Designing a minibinder against a bacterial DUF6389 family protein

How does a small helical protein bind a surface that is both oily and charged? Our target, a bacterial DUF6389 family protein, presents exposed hydrophobic side chains among acids and arginines. Covering hydrophobic groups is generally favorable, but stripping water from a charge is costly unless a partner takes its place.

Every structure and outcome here is a computational prediction, and none comes from an assay.

Here is the target: MTRDEYIQHVEAVLGEHTESATSRLAAALIDVPPKVQKVEIQIFVDQDGEGFLDVRVELVGPDLFVLNRAIATYAELFRTRMTEEGLEPALPLMEPGGESFSVHDTLTDCAATWLSTVWVKTRRTAFHIPIVVVSHDGYGATTPFNLDHPA

And here is our starting binder, 68 residues long: SDEEFILAVEDEVFEAYVEEVEDEAELLEHLQEYVEENADLFQGDKRIISIARHLLIRRYRQWLEENQ

Structure prediction before any mutation:
């Protein structure tokens, strides 16, 4: 599978979840406590490059576990789970080290681009603290960046 | 659920060991032990383990700032 083919598959799957992610992000941000210092949207990709993706809202501030427990119902914007039939949602299952391109970087950048779309759809015009897209393990060419102030 | 797992990591790893470990790596060894002891519950869910590791590291660093 070429990098461009992989991107097309990933974008199609993420696109199917845009409305759900928009609703969940909006809900997570309704009543952010004043002690929260930053909102991070963390992109988690697996260490082996198999194509796992999880995208979660994280509140950064004092009492981290307490803060994030409060939004746990809405925090997960996208997740994959391995099933007997492959990844669900149906992202391509990739062989570790078997591709001519970085699955980690490609998936991270796809998710980052998608999150910019999700953010626009929330119709938030002002947010009083930074919202930053972050790659958990530092993958991708476009992260970190501020969602509320796109470059 | 992810919520129940996060609570378990807070209680069974962070609160249980935070005052005993010398560094972040030792705390993560306890997370690994917890995961191995409860492997049937996770059934190879690398996603939730990675999330737990991230939250645990961040909470430990926060605890160090609060206690230094």
């Amino acid at each position: 599978m070429t990098r461009d083919e992989y991107i097309q598959h990933v974008e199609a799957v993420l696109g199917e979840h845009t409305e759900s992610a928009t609703s969940r992000l909006a809900a997570a941000l309704i009543d952010v406590p004043p002690k929260v210092q930053k909102v991070e949207i963390q992109i988690f990709v697996d260490q082996d490059g198999e194509g796992f993706l999880d995208v979660r809202v994280e509140l950064v501030g004092p009492d981290l576990f307490v803060l994030n427990r409060a939004i746990a119902t809405y925090a997960e914007l996208f997740r994959t789970r391995m099933t007997e039939e492959g990844l669900e949602p149906a992202l391509p299952l990739m062989e570790p080290g078997g591709e001519s391109f970085s699955v980690h970087d490609t998936l991270t950048d796809c998710a980052a681009t998608w999150l910019s779309t999700v953010w626009v759809k929330t119709r938030r015009t002002a947010f009083h603290i930074p919202i930053v897209v972050v790659s958990h393990d530092g993958y991708g060419a476009t992260t970190p960046f501020n969602l509320d102030h796109p470059a | 659920s992810d919520e129940e797992f996060i609570l378990a990591v807070e209680d069974e790893v962070f609160e249980a060991y935070v005052e005993e470990v010398e560094d972040e790596a030792e705390l993560l060894e306890h997370l690994q032990e917890y995961v191995e002891e409860n492997a049937d519950l996770f059934q190879g869910d690398k996603r939730i383990i990675s999330i737990a590791r991230h939250l645990l590291i961040r909470r430990y660093r926060q605890w160090l700032e609060e206690n230094q």

The binder meets the target through helices 1 and 3. Each candidate makes one change to the best design so far, which we call the incumbent, and is compared with it.

1. We begin with L55->F, in helix 3, which gives a better predicted binder. The leucine lies against target E58 and F65. Phenylalanine keeps those neighbors and reaches target L64 and N68, while binder I51 picks up target D54. The larger ring probably fills this space more fully. This candidate becomes the incumbent.

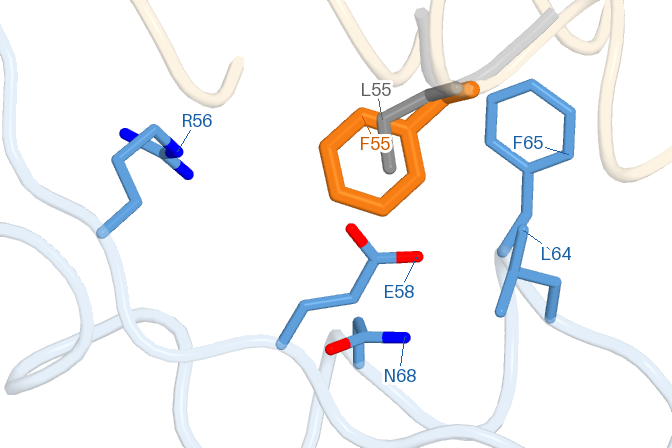
L55->F, with the old side chain in gray, the new one in orange, and target R56, E58, L64, F65 and N68 in blue. The close-ups each come from a single predicted structure, whose polar contacts are dashed; the text counts only contacts that most of the models share.

2. R59->I, a turn farther along, ranks worse. Isoleucine still touches target F65 but cannot keep arginine's salt bridge to target D63, and binder F55 loses target L64 and F65. A short, branched side chain may lack the reach needed here. We keep the arginine.

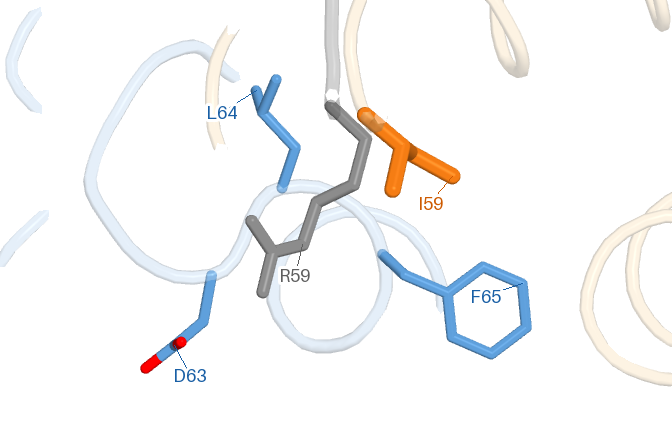
R59->I beside target D63, L64 and F65.

3. Next door, R58->F is far inferior by the score. The arginine pairs with target E40 and E58 and rests against target L64. With phenylalanine, the binder cannot be placed reliably, plausibly because a neutral ring offers those acids no countercharge. The incumbent stands.

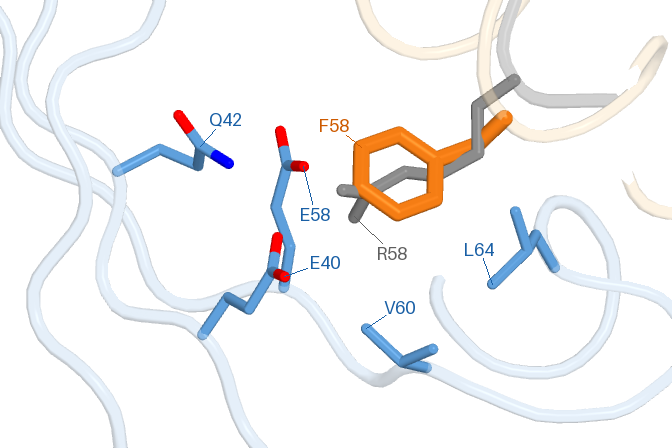
R58->F among target E40, Q42, E58, V60 and L64.

4. Near the start of helix 1, D2->W is expected to hurt. The aspartate forms a salt bridge with target R79, although it sits near the like charge of target E76. Tryptophan instead contacts target R56 and A72. Other contacts appear, but binder K46 and R47 lose their bridges to target D48 and D54. The added packing apparently does not repay the disturbed charge pairing, and the change is dropped.

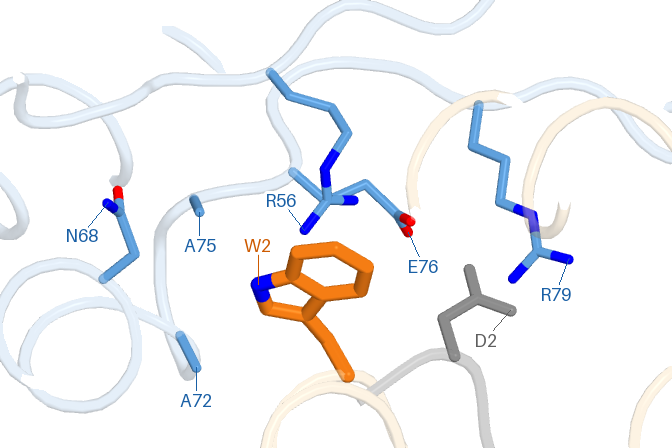
D2->W with target R56, A72, E76 and R79 in view.

5. For R53->M, in helix 3, the predicted effect is large and positive. Yet neither side chain touches the target consistently. Elsewhere, binder E3 gains target A75 and binder L7 gains target F65 and N68, while binder E10 loses target F65 and R69, and binder F55 loses target L64. Perhaps methionine alters how the binder's helices settle together, but the contacts do not establish the cause. We carry M53 forward alongside F55.

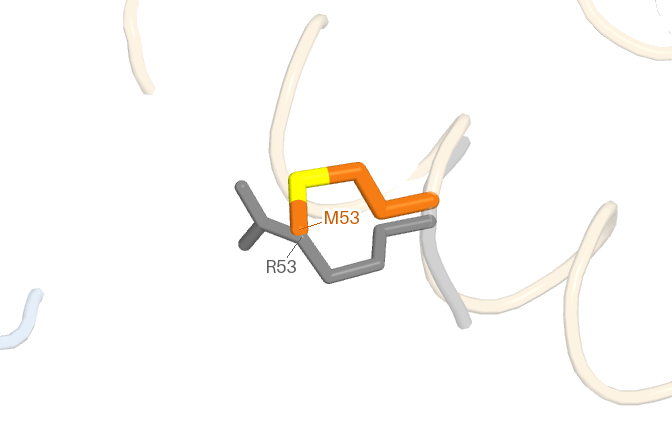
R53->M, with no target residue near enough to be drawn.

6. H54->L, in the middle of helix 3, makes a far poorer predicted binder. Histidine nestles against target F44 and hydrogen-bonds to target E58 and H136. The leucine candidate has no dependable binding geometry. Since its side chain cannot form hydrogen bonds, we can infer that this spot needs polar partnership as well as packing. Histidine stays.

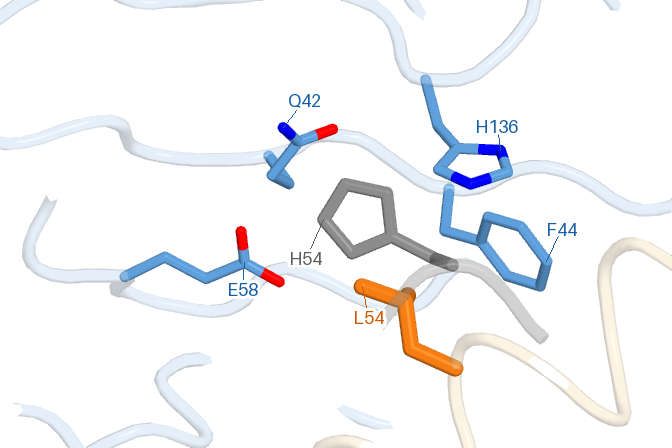
H54->L facing target Q42, F44, E58 and H136.

7. Returning to position 55, F55->N ranks far worse. In the incumbent, the ring contacts target E58 and N68. Asparagine makes no lasting contact, and the binder adopts a different pose. Taken with the leucine comparison, this suggests that hydrophobic bulk helps seat helix 3. We retain F55.

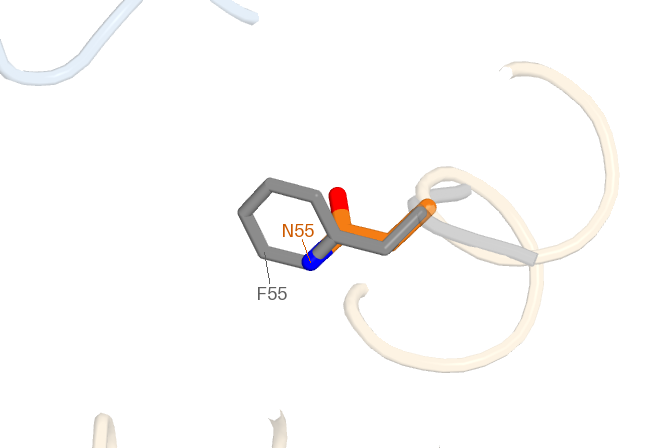
F55->N, with the old binder laid onto the new pose and no target residue close enough to show.

8. D2->F, back in helix 1, is expected to hurt greatly. The aspartate now bridges to target R79 and R81, and with phenylalanine no reliable pose emerges. Both aromatic replacements have fared badly, which points to the value of a negative charge beside these arginines. D2 remains.

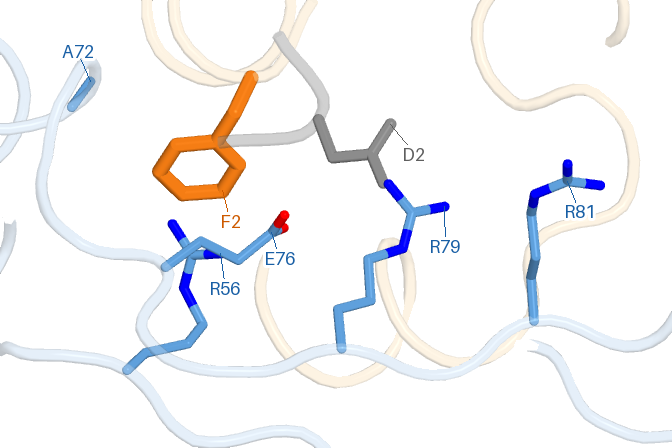
D2->F near target R56, E76, R79 and R81.

9. Early in helix 3, R47->Y has a strongly negative predicted effect. Although close to target arginines, R47 forms salt bridges with target D54 and E76 and a hydrogen bond to the backbone of target T80. Tyrosine lies against target D46 and F52 instead. The pose shifts, and binder L7 and F55 both lose target N68. The rigid ring may fit only by displacing the binder, and we keep the incumbent.

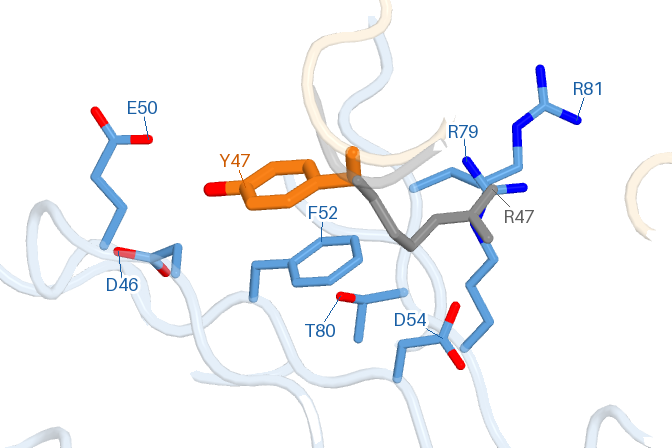
R47->Y amid target D46, F52, D54, R79 and T80.

10. D11->G, within helix 1, is far inferior by the score. Aspartate touches target F65, whereas glycine maintains no contact. Binder E10 regains its target partners, but binder E3 loses target R56 and A75, and binder L7 loses target F65. Glycine both removes a side chain and tends to loosen helices, and either could matter. The change is set aside.

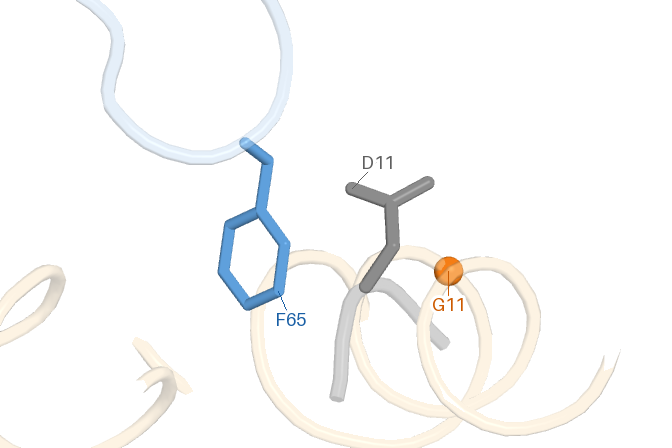
D11->G next to target F65.

11. Late in helix 3, Q62->M yields a poorer predicted binder. Glutamine hydrogen-bonds to the backbone of target G61 and L64. Methionine preserves the packing against L64 but forfeits those bonds, so the amide seems to be what counts. Glutamine is kept.

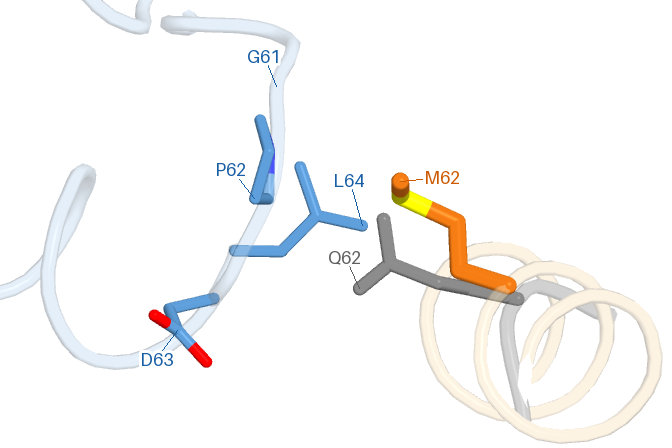
Q62->M alongside target G61, P62, D63 and L64.

12. E3->L, in the first turn of helix 1, ranks far worse. Glutamate bridges to target R56 and touches target A72 and A75. Leucine contacts target R69 and A72, and binder Q62 loses its hydrogen bond to target L64. One likely cost is that target R56 is deprived of a polar partner. The incumbent holds.

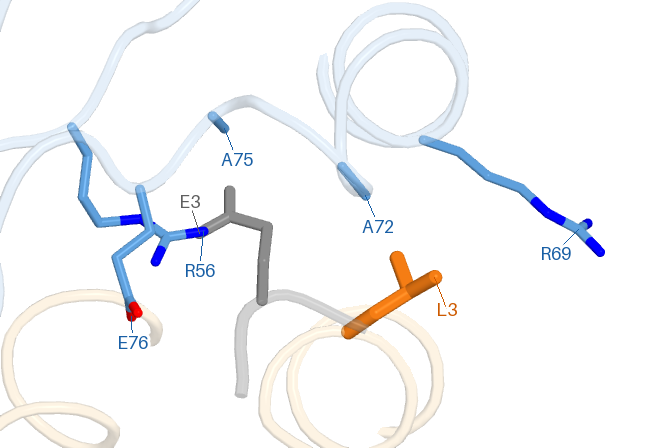
E3->L with target R56, R69, A72 and A75.

13. With R47->M, in helix 3, the predicted effect is about neutral. Arginine's salt bridges and backbone hydrogen bond give way to packing against target F44, V45, D46, F52 and D54, while binder D45 gains a bridge to target R79. Flexible methionine may find compensating contacts without the displacement seen with tyrosine, and it avoids repelling the target's arginines. With no clear gain, R47 stays.

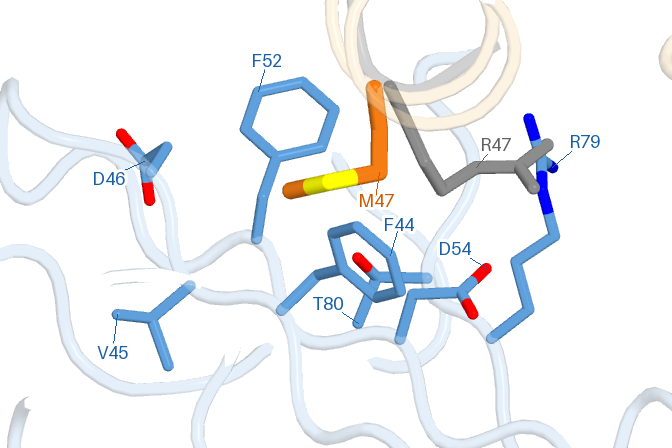
R47->M among target F44, V45, D46, F52, D54 and R79.

14. R59->Q, also in helix 3, is expected to hurt considerably. Arginine here lies along target L64 and F65. Glutamine touches target D63 and F65 and hydrogen-bonds to the backbone of target L64. Contacts rearrange elsewhere, with gains for binder E10 and F55 and losses for binder E3 and L7. That exchange does not readily explain so large a drop, though glutamine and isoleucine both lack arginine's length and charge. We stay with R59.

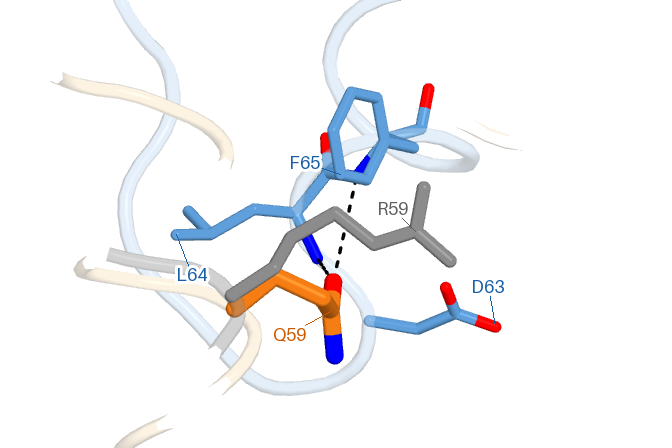
R59->Q beside target D63, L64 and F65.

15. I51->Y, on the binding face of helix 3, produces a much poorer predicted binder. Isoleucine fits against target F44, D54 and R56, while the tyrosine candidate finds no convincing placement. The space is probably too tight for the ring. Isoleucine remains.

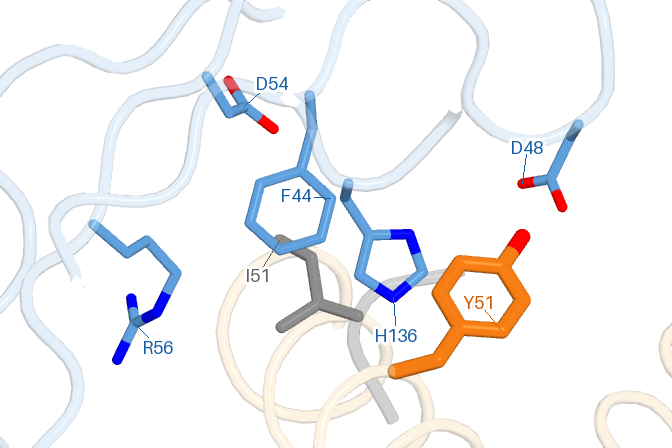
I51->Y facing target F44, D48, D54, R56 and H136.

16. E3->S, in helix 1, is superior by the score. Serine replaces the salt bridge to target R56 with a hydrogen bond and still touches target A72, though no longer A75. Set beside leucine, this suggests that a polar partner for R56 matters, and that a small neutral one may be cheaper to bury than glutamate. The change is carried forward.

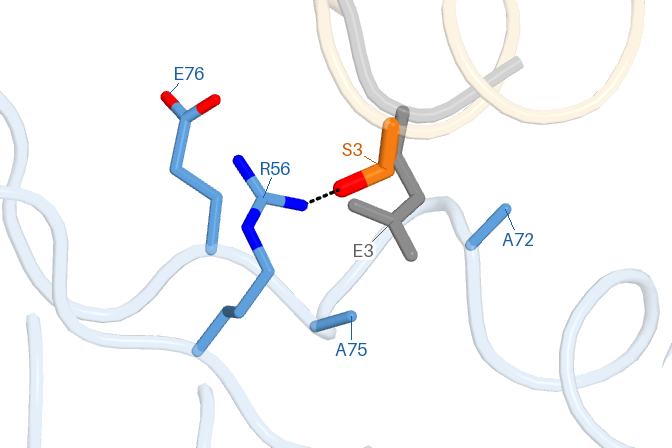
E3->S near target R56, A72, A75 and E76.

The best design overall carries E3->S + R53->M + L55->F. It is a far better predicted binder than the starting design, and its interface is modelled with confidence.

Here is its sequence: SDSEFILAVEDEVFEAYVEEVEDEAELLEHLQEYVEENADLFQGDKRIISIAMHFLIRRYRQWLEENQ

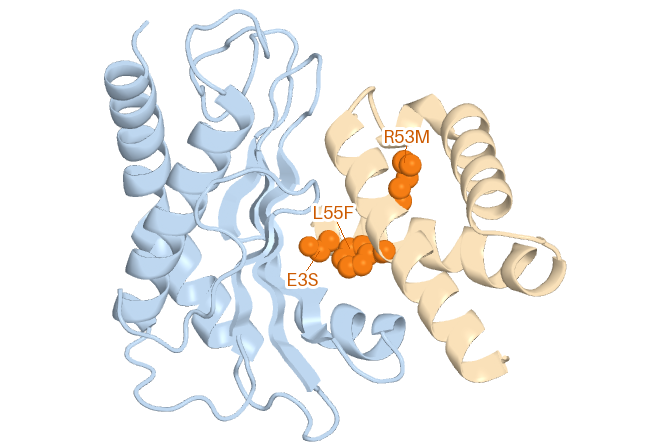
The whole final complex, with the target in pale blue, the binder in pale orange, and the changed side chains S3, M53 and F55 as orange spheres.

So what does this target want? Along binder helix 3, the predictions favor a compact hydrophobic residue at 51, against target F44, and an aromatic one at 55. Around these they favor specific polar partners: histidine at 54 for target E58 and H136, arginine at 58 for target E40 and E58, and glutamine at 62 for the target's backbone. Arginine is preferred at 59, beside target F65. Position 47 accepts a long, flexible side chain, either arginine or methionine, and methionine is favored over arginine at 53 despite having no stable target contact.

On binder helix 1, the predictions favor an acid at 2 near target R79, a small hydrogen-bonding residue at 3 for target R56, and aspartate over glycine at 11, which joins binder L7 against target F65. They argue against aromatic rings at 2, 47, 51 and 58, against a small polar residue at 55, and against trading the hydrogen bonds at 3, 54 and 62 for hydrophobic side chains.